The binder covers a largely helical face of a bacterial four helix bundle protein, where aromatic and small nonpolar side chains lie among charged ones. It is an 83-residue minibinder that meets this surface with its first and second helices.

Target sequence: MSIREVRDFQDLIIWQRSFQLAEEIYRMTERFPKSEIYGMTSQLRRSAVSIPANIAEGYGRFSQKDYARFIGIALGSCTELETLLLLSVKVGITSASNADKSLTLARECKRMLRAIRFKLHANLQAGRQSSG

Starting binder sequence: SSIFEGLSEDELHEVKKKSLKMQFFGLLARVLRKIDAEKSGKNKKKMLFIADQYTKAFFKAVAKGDLDAARKVISDMAKEFFG

Backbone model:
């Protein structure tokens, strides 16, 4: 089995979830105070769209090492997004109920990205690579 | 033979919608890299706001199933950032 076959299956699922997450962040932040346009709203939206954008960039890469790098960037963005969501609730910019769907999706994306990254790193450590 | 042969209208619509989503986020990755390279903090904020408006418009078009609007958003954003 080629690494591309495994990569395509997992990447489709994670990409669709990351798209859903980004869409939900845009919906959720429409209710944020206008004073946050350049603050929390911008930061949440940037972190959210970076996830599917970097997965898409990595998906087009020929090298497993390059793909692993973009998955790492997406994972970092997902962690930042989760942190910003929790902070937004803590400081009262939004409510826990308003952020619940976003947090659920972010945590799901984070789990999936960690699993993909772990598998990619294990393959690179074992010396395995796509035949090219 | 064409991969579109035998697809229902709904299946074809979903395939086209998925393709546009991939095109948009591929373009957005390039836009975000251009913004990250921008040295002026004020210009970065302006560029992020503009990219944000296109992203919002794209999500709205996709939610309505308006693929023509989604294609126009992609084209307009490409022109805005890359001429």
């Amino acid at each position: 089995m080629s690494i591309r076959e495994v990569r395509d299956f997992q990447d489709l699922i994670i990409w669709q979830r990351s798209f859903q997450l980004a869409e939900e962040i845009y919906r959720m932040t429409e209710r944020f105070p206008k004073s946050e346009i350049y603050g929390m709203t911008s930061q949440l939206r940037r972190s959210a769209v970076s996830i599917p954008a970097n997965i898409a960039e990595g998906y087009g890469r020929f090298s497993q090492k390059d793909y692993a790098r973009f998955i790492g960037i997406a994972l970092g963005s997902c962690t930042e997004l989760e942190t910003l969501l929790l902070l937004s609730v803590k400081v009262g910019i939004t409510s826990a109920s308003n952020a619940d769907k976003s947090l659920t999706l972010a945590r799901e994306c984070k789990r999936m990205l960690r699993a993909i990254r772990f598998k990619l790193h294990a393959n690179l450590q074992a010396g395995r690579q796509s035949s090219g | 033979s064409s991969i579109f042969e035998g697809l229902s209208e709904d299946e074809l619509h979903e395939v086209k919608k998925k393709s546009l989503k991939m095109q948009f986020f591929g373009l957005l990755a390039r836009v975000l890299r251009k913004i990250d390279a921008e040295k002026s903090g004020k210009n970065k904020k302006k560029m992020l706001f503009i990219a944000d408006q296109y992203t919002k418009a794209f999500f709205k078009a996709v939610a309505k199933g308006d693929l023509d609007a989604a294609r126009k958003v992609i084209s307009d954003m490409a022109k805005e950032f890359f001429g």

All structures and effects on binding described here are computed predictions, not measurements. Each design is made from, and compared with, the best sequence so far, called the parent sequence.

## Design 1: R33Q and F49L

Should R33Q and F49L be made, recognition of the target is predicted to deteriorate. In the parent sequence, R33 on helix 1 forms a salt bridge with target E57, while F49 on helix 2 has no steady partner. Losing the charge pair may matter, but the variant cannot be placed reliably, and neither change is tested alone.

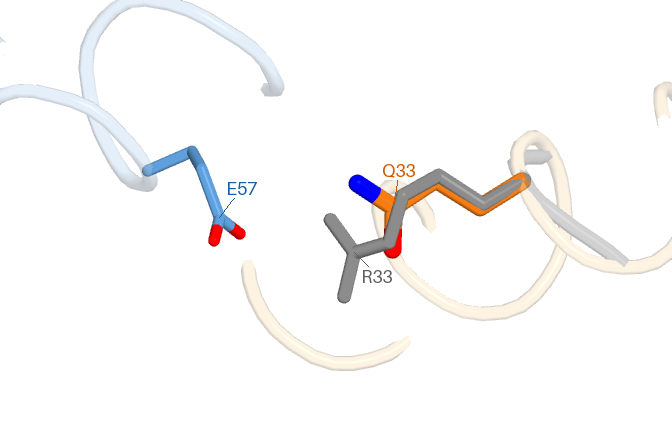
R33Q near target E57, laid onto the parent pose, with the old side chain gray, the new one orange and the target's residues blue. Only one of the repeated predictions is pictured each time, with dashes for its possible hydrogen bonds; the text goes by what most predictions agree on, which may be fewer bonds.

## Design 2: R33Y and D52Y

With R33Y and D52Y in place, the modelled binder underperforms the parent sequence. D52, on helix 2, ordinarily hydrogen-bonds to target Y26 and pairs with target R45. Tyrosine can reproduce neither this salt bridge nor that of R33, a plausible cost, although the new contacts are uncertain.

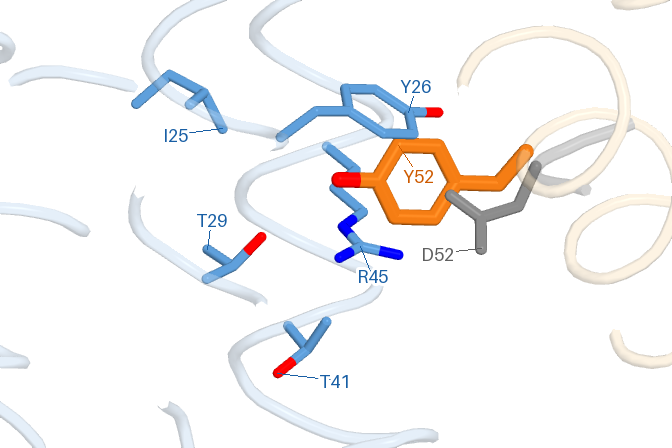
D52Y laid onto the parent pose, near target Y26, T41 and R45.

## Design 3: D52E

D52E is predicted to make the binder far inferior to the parent sequence. No dependable pose emerges. Glutamate keeps the charge but adds a methylene group, which suggests that target Y26 and R45 need the carboxylate at aspartate's shorter reach.

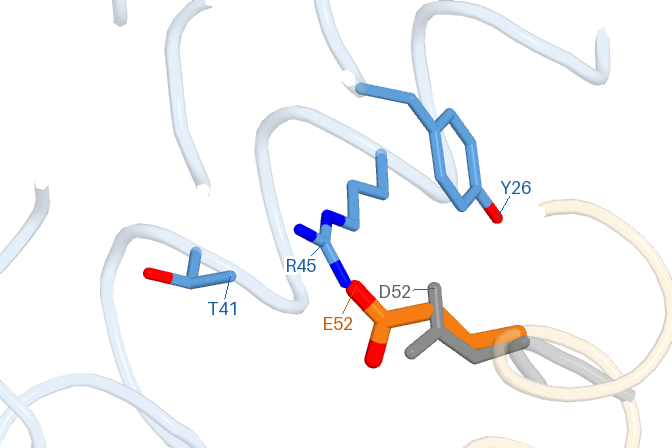
D52E laid onto the parent pose, beside target Y26, T41 and R45.

## Design 4: F4Y and K56I

For F4Y with K56I, the predicted outcome is a gain of affinity. Loop position 4 makes no lasting contact before or after. On helix 2, I56 gives up lysine's salt bridge to target E30 but still rests against target Y26, whose ring may suit a nonpolar neighbor. Their effects cannot be separated, and both changes are carried forward.

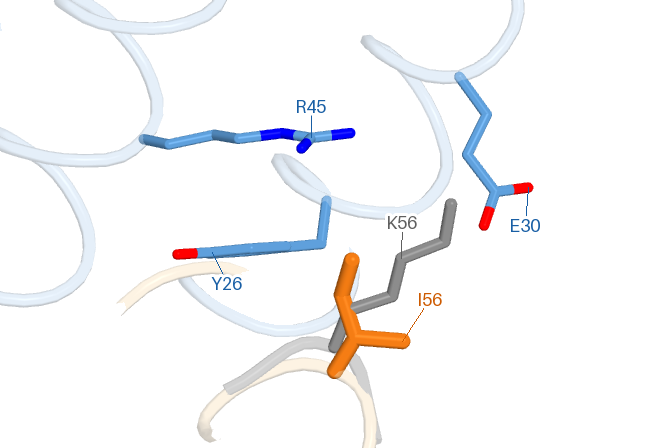
K56I with target Y26, E30 and R45.

## Design 5: F25Y and K45W

The next changes are F25Y and K45W, and the result is expected to bind far more loosely than the parent sequence. Position 25, on helix 1, still lies against target F19, V49, P52 and A53, and position 45, on helix 2, against target Y38. These unchanged contacts do not explain the loss, though crowding by the larger side chains is possible.

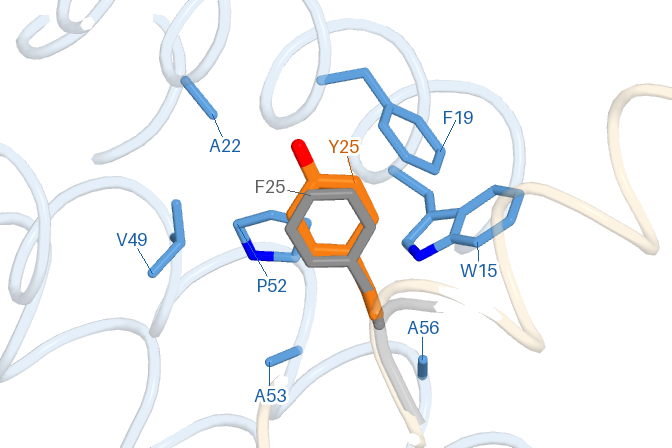
F25Y among target F19, V49, P52 and A53.

## Design 6: Y4F and F59L

If Y4F and F59L are introduced, predicted recognition deteriorates. Position 4 still has no steady partner. On helix 2, L59 retains target F19 and Y26 but loses A22 and E23. Binder F58 also leaves target F19, and binder R33 approaches the like-charged target R61. Leucine may cover this patch less fully than a ring.

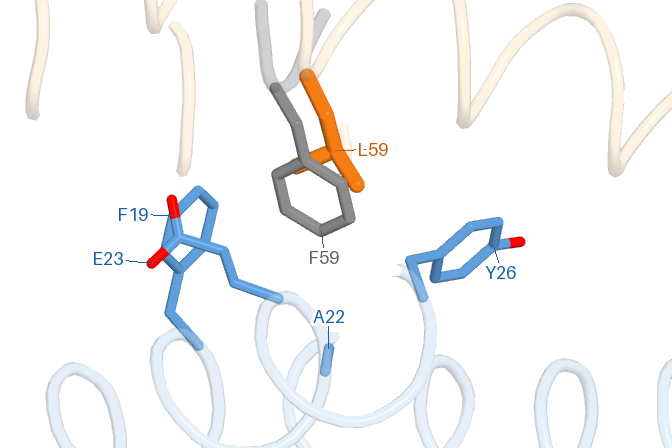
F59L with target F19, A22, E23 and Y26.

## Design 7: K21I, F25R and I56P

Carrying K21I, F25R and I56P, the binder falls far short of the parent sequence in the prediction. Its placement is unresolved, and any of the changes could contribute. K21I alters a contact with target W15 and F19, F25R brings charge to a nonpolar patch, and proline may distort helix 2 beside target Y26.

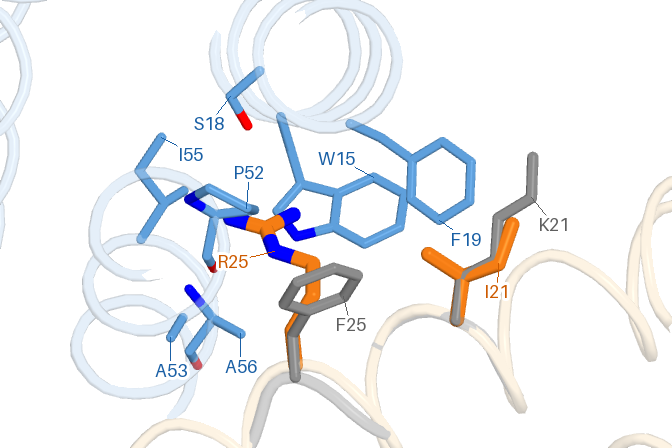
F25R and K21I laid onto the parent pose, near target W15, F19, P52 and A53.

## Design 8: F25V and A63R

In computed binding, F25V and A63R make the design superior to the parent sequence. V25 keeps target F19, P52 and A53, while R63, on helix 2, finds no regular partner. The pose shifts, and binder L32 meets target V49, which position 25 has released. Binder R33 loses its salt bridge, and D52 and I56 stop packing against target Y26. A smaller residue at 25 may let the helices settle more favorably. Both changes are kept.

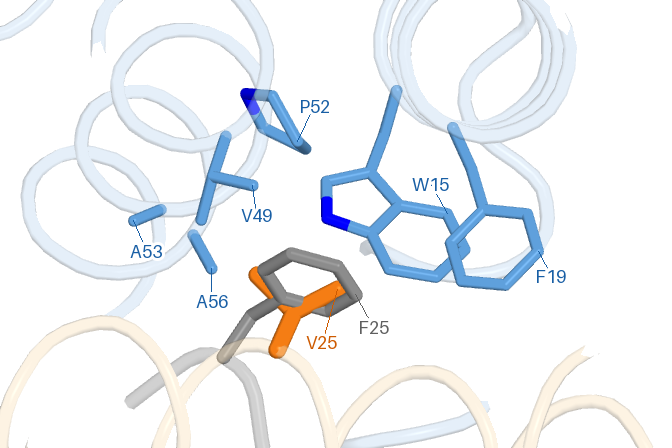
F25V with target F19, V49, P52 and A53.

## Design 9: F59L

For F59L alone, the prediction is a loss of affinity. Leucine touches target F19, E23 and Y26, as phenylalanine does in the parent sequence. Other contacts rearrange: binder R33 regains target E57, for example, while binder L32 loses target V49. With the change isolated, a reasonable inference is that the broad phenyl ring fits this aromatic patch better.

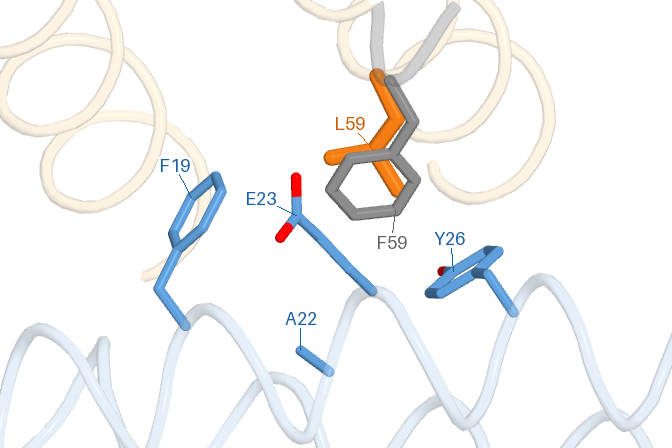
F59L beside target F19, A22, E23 and Y26.

## Design 10: V25S, G26A and T55V

Here V25S, G26A and T55V are evaluated, and the modelled binder is tighter than the parent sequence. S25 exchanges nonpolar packing for a hydrogen bond to target W15. Binder A26 only grazes target A56 and E57, though alanine may stabilize helix 1 relative to glycine. On helix 2, V55 keeps threonine's contact with target Y26 without its hydroxyl.

The pose shifts again, bringing binder K18, M22 and A29 against target W15, A56 and A53, respectively, while binder L32 and K45 lose their packing. All three changes pass into the parent sequence and share the credit.

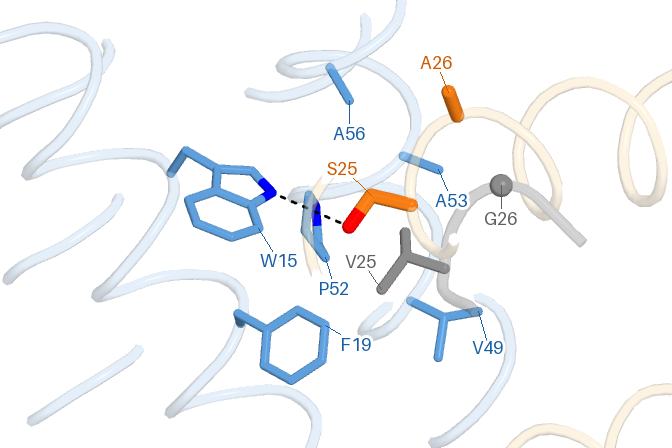
V25S and G26A near target W15, F19, A53 and A56.

## Design 11: L28F and V55M

Should L28F and V55M be made, recognition is expected to deteriorate sharply. F28, on helix 1, keeps leucine's contact with target V49, and M55 now reaches that residue as well as target Y26. Larger side chains converging on the same spot may overfill the interface.

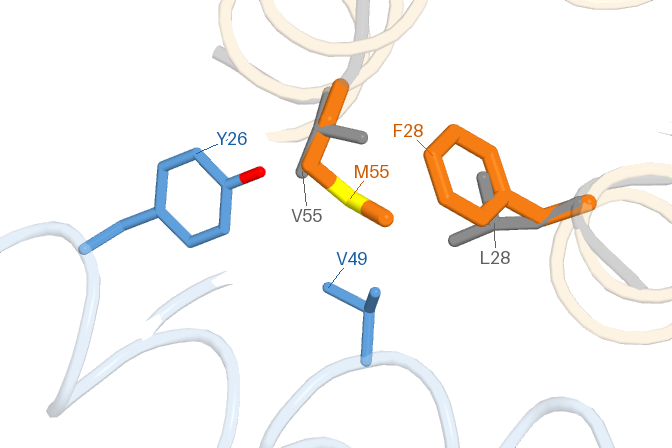
V55M and L28F with target Y26 and V49.

## Design 12: M22F

With M22F in place, the design is predicted to outbind the parent sequence. This helix 1 position keeps target W15 and A56 and adds target Y59. A rigid ring probably fills the space between these aromatic residues better than flexible methionine. The change is retained.

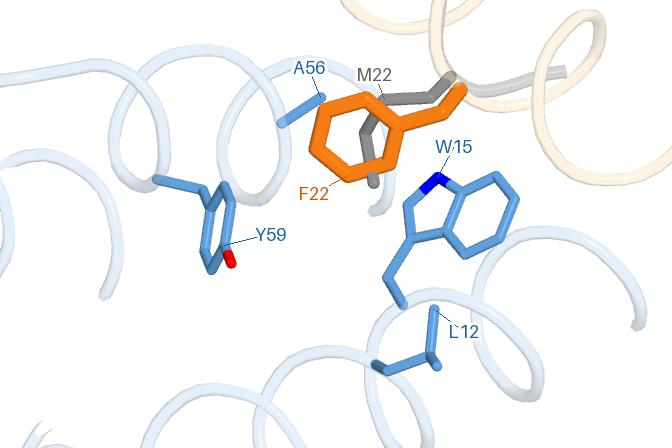
M22F among target L12, W15, A56 and Y59.

## Design 13: F22S

F22S leaves the binder far inferior to the parent sequence in modelled binding. Serine still touches target W15 but no longer reaches A56 or Y59, supporting the view that this site rewards a large nonpolar surface.

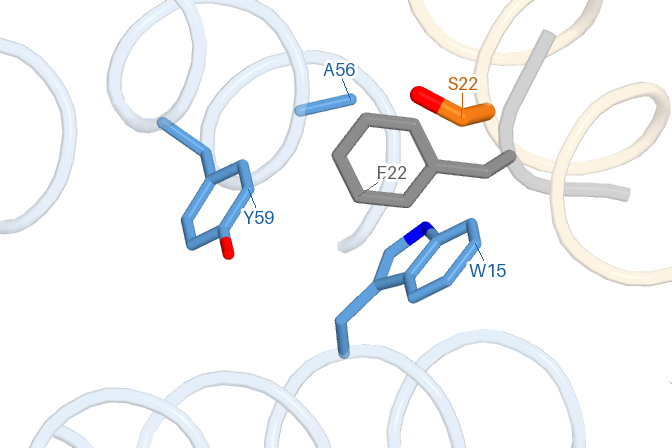
F22S with target W15, A56 and Y59.

## Design 14: R30N

For R30N, the predicted outcome is essentially no change in affinity. R30, on helix 1, has no persistent contact, and asparagine merely brushes target E57, so the position seems peripheral. The parent sequence keeps arginine.

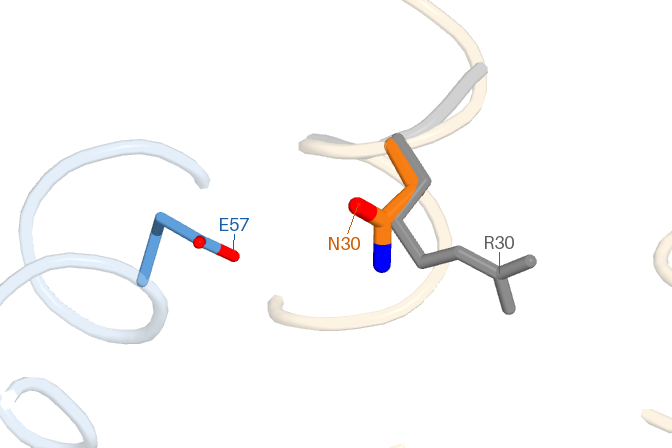
R30N near target E57.

## Design 15: K21M and F22M

When K21M and F22M are evaluated, the computed binding is looser than that of the parent sequence. M21 preserves lysine's contacts with target W15 and F19, but M22 loses target Y59, and binder K18 slips off target W15. Undoing design 12 could account for the decline, so the effect of K21M remains unknown.

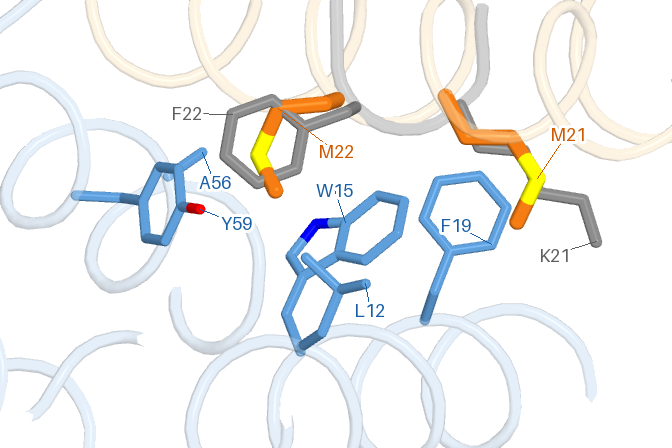
F22M and K21M with target W15, F19, A56 and Y59.

## Design 16: K18E and A70M

If K18E and A70M are made, recognition is predicted to improve. On helix 1, E18 trades lysine's packing against target L12 and W15 for a hydrogen bond to target Q16, whose amide suits a carboxylate. Position 70, on helix 3, has no stable contact in either form, although an indirect effect is possible. Both changes are carried forward.

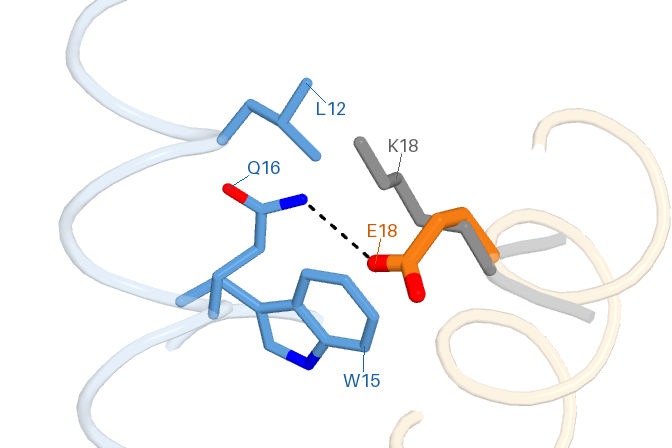
K18E with target L12, W15 and Q16.

## Design 17: E18L, D36W and F59N

With E18L, D36W and F59N, the binder is expected to underperform the parent sequence by a wide margin. The pose is too uncertain to show new contacts. However, L18 cannot hydrogen-bond to target Q16 through its side chain, W36 on helix 1 cannot replace aspartate's salt bridge to target R46, and N59 lacks the ring that lies against target F19 and Y26.

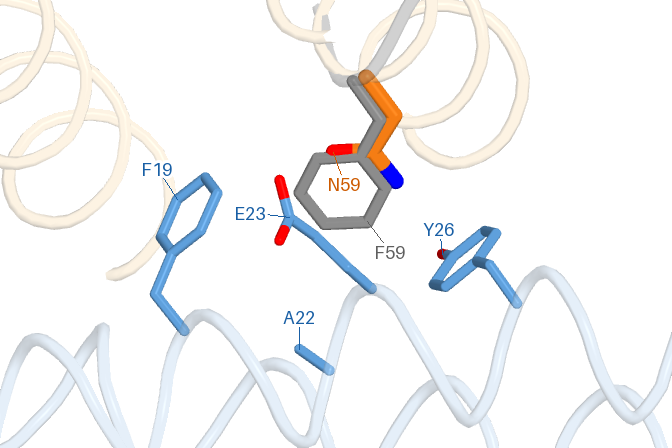
F59N with target F19, A22, E23 and Y26.

## Design 18: D52K and F59Y

In predicted binding, D52K and F59Y make the design far inferior to the parent sequence. No trustworthy arrangement is found. K52 would bring a positive charge toward target R45, and Y59 would add a hydroxyl to a closely packed site, so either or both may be responsible.

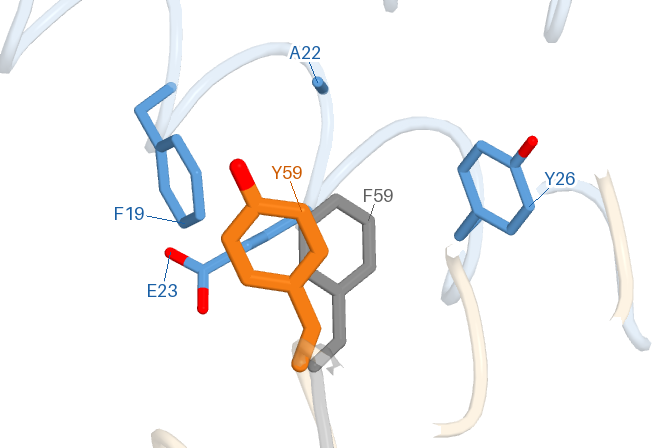
F59Y laid onto the parent pose, near target F19, A22, E23 and Y26.

## What the target favors

The best sequence overall is design 16, which is predicted to bind far better than the start and has a confidently modelled interface.

Final binder sequence: SSIYEGLSEDELHEVKKESLKFQFSALLARVLRKIDAEKSGKNKKKMLFIADQYVIAFFKAVRKGDLDAMRKVISDMAKEFFG

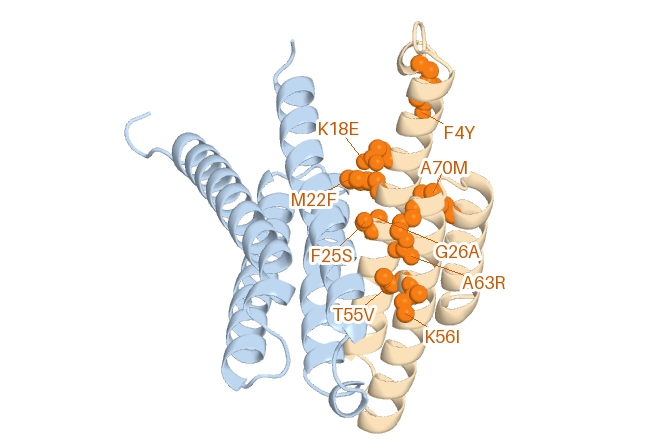
The final complex, with the target pale blue, the binder pale orange and side chains that differ from the start as orange spheres.

The predictions most clearly favor phenylalanine at binder position 22, against target W15, A56 and Y59; phenylalanine at 59, against target F19, A22, E23 and Y26; and aspartate at 52, engaging target Y26 and R45. Single changes support each of these preferences.

Combined changes give less certain support to a small residue at binder position 25, such as serine bonding to target W15, and to medium-sized aliphatic residues at 28, 55 and 56, over target V49 and Y26. Around this core, the favored design pairs binder E18, R33 and D36 with target Q16, E57 and R46, respectively.

The predictions argue against giving up either phenyl ring or lengthening the aspartate at 52. More tentatively, they disfavor bulky polar residues at 25, enlarging 28 and 55 together, proline within helix 2, and removing the polar partners at 18, 33 and 36.